A methionine on a helix of the target, a bacterial SCP2 domain-containing protein, lies in the middle of the binding site, with two more methionines nearby and charged residues at the rim. A 94-residue minibinder covers this patch with two helices. All structures and outcomes here are model predictions, and none comes from an experiment.

Target sequence: MSLDALAEAVRGRAAGGPALDARVKFDLGADGFIVLDGTGPAPAVSIGDAPADVTLTMKAETLRRMVDGSLSPTMAYMTGKIKANGSLSVGMKLAALLDD

Starting binder and first lead: SRTAAEREAILVIAYVKRFLRHLADSLPKRSAEEVKTGLEVTQEIIDNYRRVFGRDNSAGRKLRKVEKLLGEPELTPENLRAAADYLQEILDAQ

The predicted pose of the binder on its target:
């Protein structure tokens, strides 16, 4: 899955739920950065390193599995597959949106 | 009204509850390392809740029951669910 396709999957999942009212950065290491901007009337995504309220560091495969539903965000966080830096409440709101 | 630290402490308790229920449902499929890491993070979150809200209260008593259940020599789905139920009681009191 390309970085652009992954970013769109994140946007799509966020669009299906309540407003986030925050920015989340996904730091995928060598695979790059995705920023989900949930502060507007609809969620938007961008590729690149931009400011956010929380940075979630993970492998791109971890993010892919969370957006395709094969990995629970709660399990990923609690078992050390995600490192969170910044607002944990924002991160948890996003995890709830991803965890159908 | 609650501070940001208080709101975050409550939110992460909710995620520990979900984790414990999910772990109960999937326990045979989890590696010992995943279980160990999850329980260590659980304890860190309990410690943070106590730091924010104190230990000599109803929630503190429930957290001690959670620790006892999670500290049993053999971890069982039943004890994981019981621990999650105590966490739900803490959330319901908010």
């Amino acid at each position: 899955m390309s970085l652009d396709a992954l970013a769109e999957a994140v946007r799509g999942r966020a669009a299906g739920g309540p407003a986030l009212d925050a920015r989340v950065k996904f730091d995928l290491g060598a695979d790059g950065f995705i920023v989900l901007d949930g502060t507007g009337p609809a969620p938007a995504v961008s590729i690149g390193d931009a400011p956010a309220d929380v940075t979630l560091t993970m492998k791109a495969e971890t993010l892919r599995r969370m957006v395709d539903g094969s990995l629970s965000p709660t399990m990923a966080y609690m078992t050390g597959k995600i490192k969170a830096n910044g607002s944990l409440s924002v991160g948890m709101k996003l995890a709830a949106l991803l965890d159908d | 009204s609650r501070t940001a630290a208080e709101r975050e402490a409550i939110l992460v308790i909710a995620y520990v509850k979900r984790f414990l229920r999910h772990l109960a449902d999937s326990l045979p499929k989890r590696s010992a390392e995943e279980v160990k890491t999850g329980l260590e993070v659980t304890q860190e979150i309990i410690d943070n809740y106590r730091r924010v809200f104190g230990r000599d209260n109803s929630a503190g008593r429930k957290l001690r029951k959670v620790e006892k259940l999670l500290g049993e020599p053999e971890l069982t789905p039943e004890n994981l669910r019981a621990a999650a139920d105590y966490l739900q009681e803490i959330l319901d009191a908010q």

Each variant makes one mutation in the binder and is compared with the current lead, which it replaces only by scoring above it.

## Variant 1: R18->N

R18, on the binder's first helix, forms a salt bridge with target D99. With asparagine there, the design scores below the lead. The model cannot place it confidently, probably because a short, neutral amide cannot replace the charge pair.

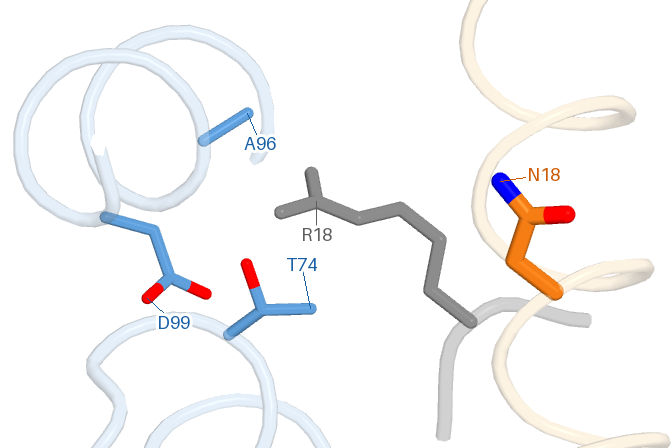
R18->N near target T74, A96 and D99, with the old side chain in gray, the new one in orange and target residues in blue. Throughout, dashed lines are the polar contacts of just the one model drawn; a bond that most other predictions lack is treated as absent in the text.

## Variant 2: F19->D

Next door, F19 rests against target M75 and M78. Aspartate makes binding far less likely, by the model, and no reliable pose emerges. The likely cost is trading a hydrophobic ring for a charge beside two nonpolar side chains.

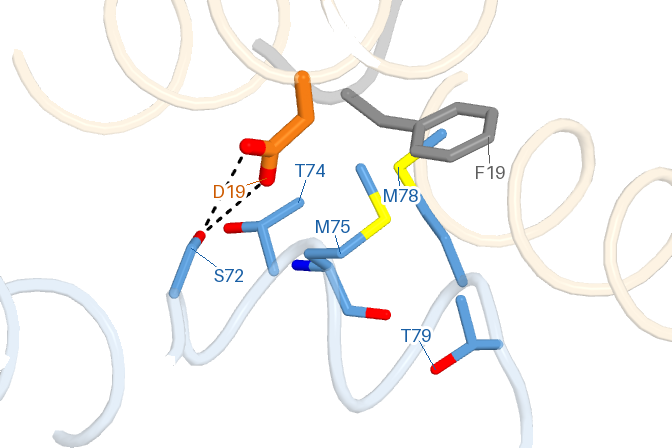
F19->D with target M75, M78 and their neighbors.

## Variant 3: E34->H

On the second helix, E34 touches target T79 and pairs with K81. The histidine variant scores below the lead, and its placement is uncertain. Histidine is mostly neutral, so it presumably gives up the attraction to the lysine.

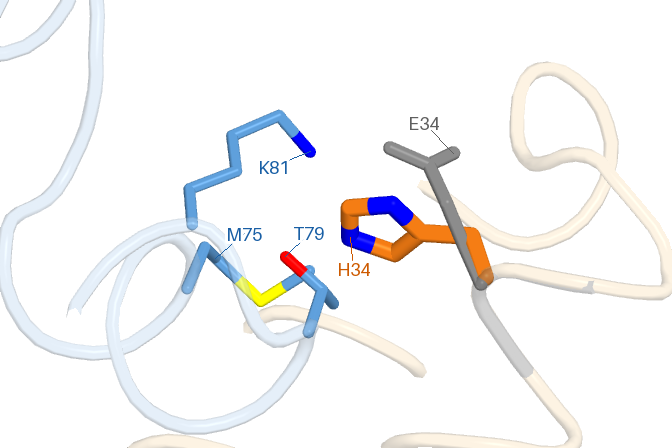
E34->H laid onto the lead's pose, with target M75, T79 and K81.

## Variant 4: R18->Y

Tyrosine now replaces R18, the partner of target D99. By the model, this design is less likely to bind, and it has no dependable pose. Both a small and a large neutral residue fall short, which suggests that the positive charge matters.

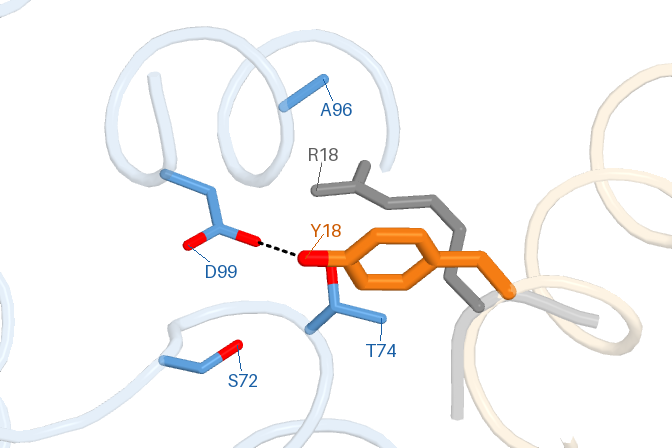
R18->Y among target S72, T74, A96 and D99.

## Variant 5: Y15->I

Y15, on the first helix, contacts target T74, M92 and A95 and hydrogen-bonds to the backbone of M92 and A96. Isoleucine scores above the lead and is carried forward. I15 lies against target M78 and M92, and binder V16 now reaches M78 too. A compact hydrophobic residue may seat the helix better on the methionines, outweighing the lost hydrogen bonds.

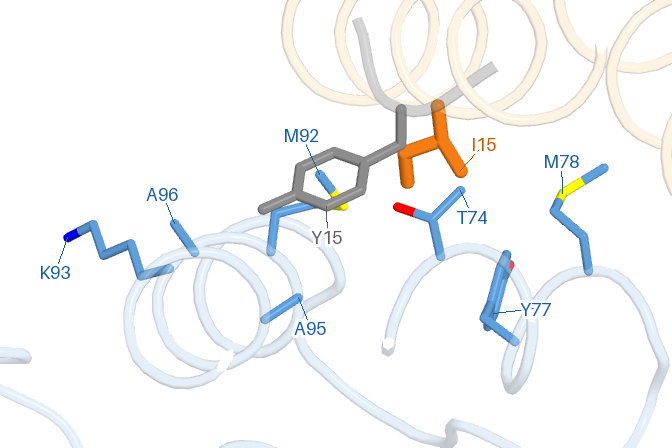
Y15->I with target T74, M78, M92, A95 and A96.

## Variant 6: T37->W

T37, on the second helix, sits against target T79. Tryptophan drops the design far below the lead, leaving no trustworthy pose. Its double ring is probably too large for this spot.

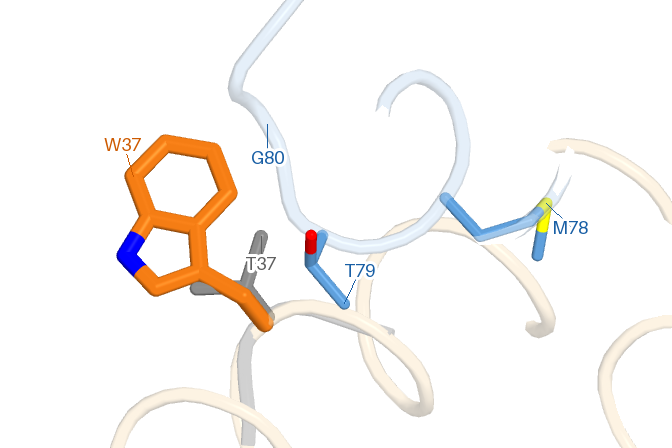
T37->W laid onto the lead's pose, beside target M78, T79 and G80.

## Variant 7: G38->F

Binder G38 only grazes target M78. With phenylalanine, the model finds binding far less likely and settles on no clear arrangement. Glycine may leave room for the second helix to approach the target, room that a ring would take away.

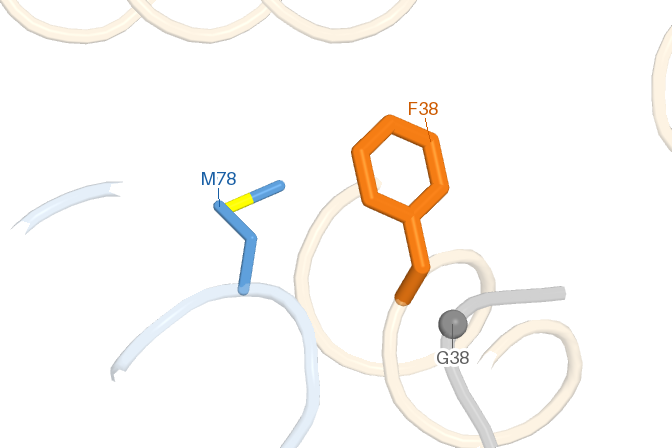
G38->F next to target M78.

## Variant 8: R30->M

R30, in a binder loop, leans on target M75. Methionine scores about level with the lead and is not kept. M30 still touches M75, while binder I45 loses contact with target M78. The arginine's charge appears dispensable.

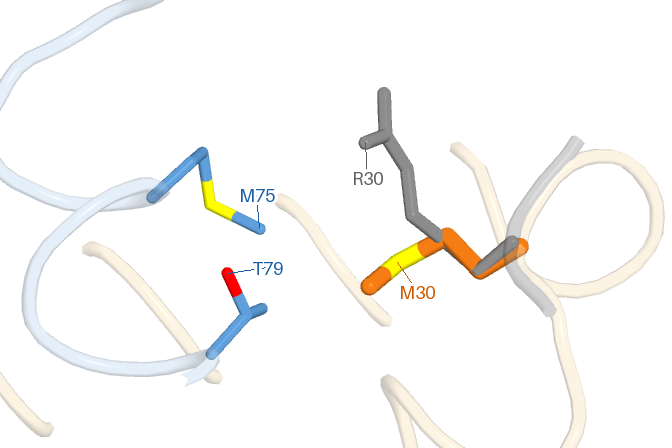
R30->M with target M75 and T79.

## Variant 9: E34->D

Aspartate shortens E34, which meets target T79 and K81, by one carbon. The variant is more likely to bind, by the model, and becomes the current lead. D34 keeps both the T79 contact and the salt bridge, so the contacts alone do not explain the gain. Perhaps a shorter acid gives up less freedom when it pairs.

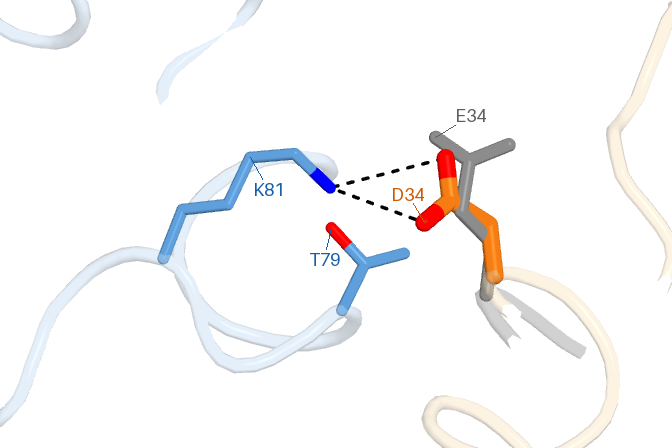
E34->D beside target T79 and K81.

## Variant 10: G38->A

Alanine adds just a methyl group to G38, at the fringe of target M78. The result scores far below the lead. The binder shifts: A38 makes a backbone-to-backbone hydrogen bond with M78 and V12 reaches target M92, but I15 leaves target Y77 and M78, and R18 loses its bridge to D99. Even a methyl seems enough to displace the binder.

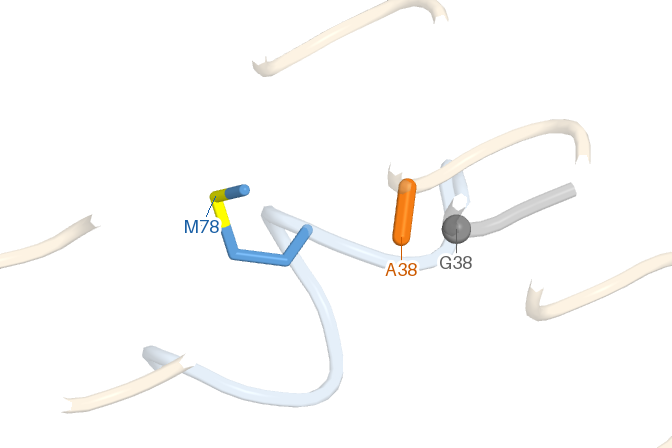
G38->A with target M78.

## Variant 11: H22->Q

H22, on the first helix, touches target M75. Glutamine lifts the design above the lead and is retained. Q22 keeps M75, adds target T74 and hydrogen-bonds to S72. A flexible amide plausibly suits this polar edge better than a rigid ring.

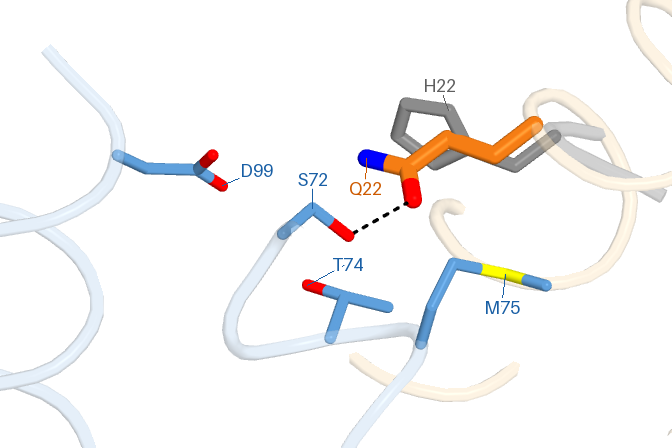
H22->Q among target S72, T74, M75 and D99.

## Variant 12: E8->I

Early in the first helix, E8 lies against target L88. Isoleucine leaves the design less likely to bind, by the model. Yet I8 touches target S89 and M92 as well as L88, so lost packing is no explanation. More contacts need not mean a better design.

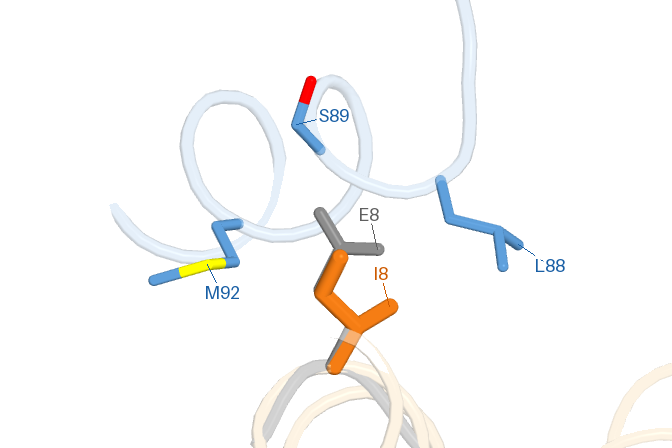
E8->I with the old binder laid onto the new pose, near target L88, S89 and M92.

## Variant 13: R30->V

Valine takes the place of R30, the loop contact with target M75. The variant scores about the same as the lead, so arginine stays. V30 hardly reaches M75, suggesting that this contact contributes little.

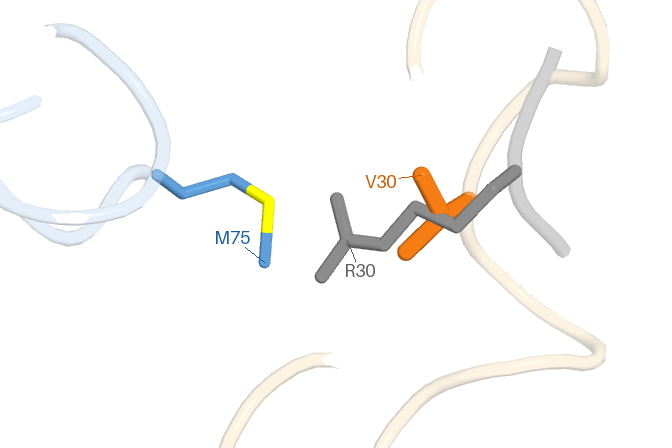
R30->V near target M75.

## Variant 14: E8->M

E8, the neighbor of target L88, now becomes methionine. This design scores below the lead. M8 contacts target L88 and M92, and binder R18 gains a salt bridge to target D100, while Q22 loses target T74. With two hydrophobic replacements falling short, glutamate's charge or polarity may be useful here.

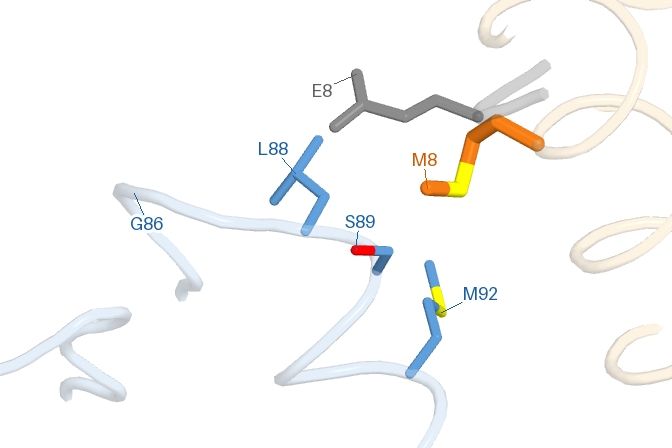
E8->M with target G86, L88, S89 and M92.

## Variant 15: I15->F

In the current lead, I15 nestles among target Y77, M78 and M92. Phenylalanine makes the design less likely to bind, by the model. The ring keeps those partners and adds target T74 and A95, but binder Q22 loses T74. Like the original tyrosine, it may be too bulky for the best seating.

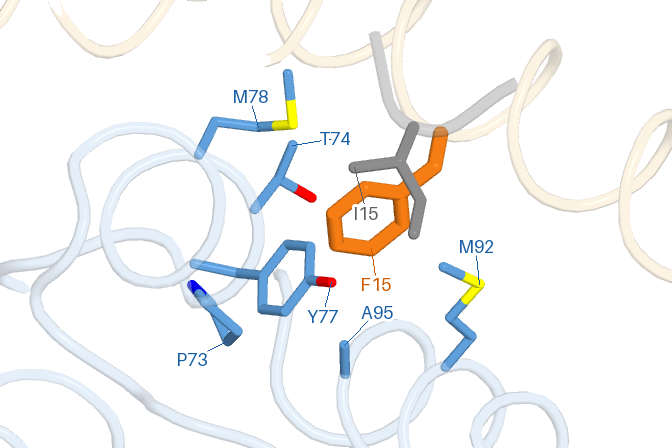
I15->F among target T74, Y77, M78, M92 and A95.

## Variant 16: G38->L

Leucine replaces G38, which lightly brushes target M78. The score falls far below the lead's, and the pose is unresolved. All three side chains tried here are very costly, which points to a lack of space.

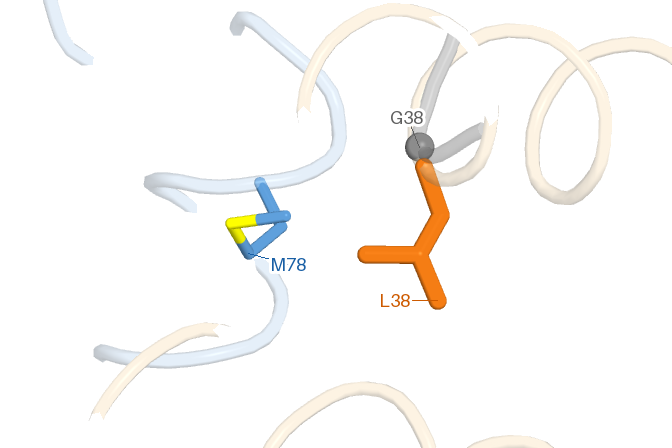
G38->L laid onto the lead's pose, beside target M78.

## Variant 17: V41->K

V41, on the second helix, contacts target M78. The lysine variant scores above the lead and replaces it. K41 keeps M78 and adds target Y77, without forming a salt bridge to the target. Its long hydrocarbon stem probably supplies the packing while its charged tip stays in water.

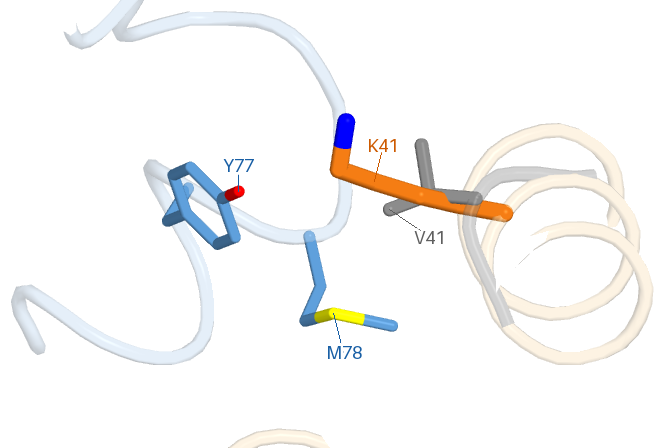
V41->K with target Y77 and M78.

## What this target wants

The best design of the series carries Y15->I + H22->Q + E34->D + V41->K and is far more likely to bind than the start, by the model.

Final sequence: SRTAAEREAILVIAIVKRFLRQLADSLPKRSAEDVKTGLEKTQEIIDNYRRVFGRDNSAGRKLRKVEKLLGEPELTPENLRAAADYLQEILDAQ

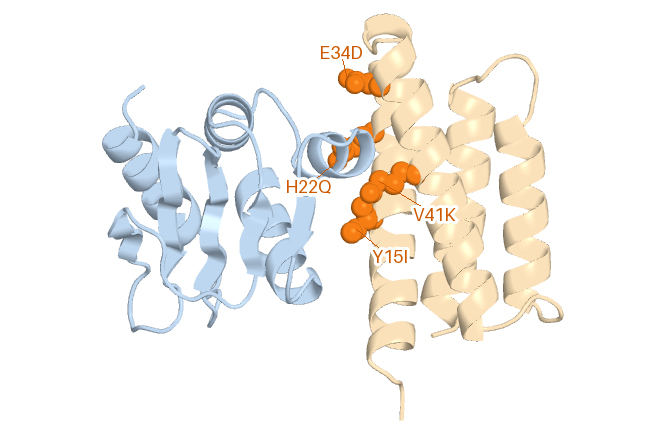
The final complex, with the target in pale blue, the binder in pale orange and side chains that differ from the start as orange spheres.

The predictions favor nonpolar packing around target M78, supplied by binder I15, V16, F19, I45 and probably the stem of K41, with L11 extending the cover to target L88 and M92. Position 15 does better with a compact aliphatic residue than an aromatic one, position 19 with its ring than an acid, and position 41 with long lysine than short valine.

At the rim, they favor matched polar partners: arginine at 18 for target D99, a short acid at 34 for target K81, and glutamine at 22 for target S72. Loop position 30 is tolerant. They disfavor removing either salt bridge, making position 8 hydrophobic, adding bulk at 37, or replacing the glycine at 38, even with alanine.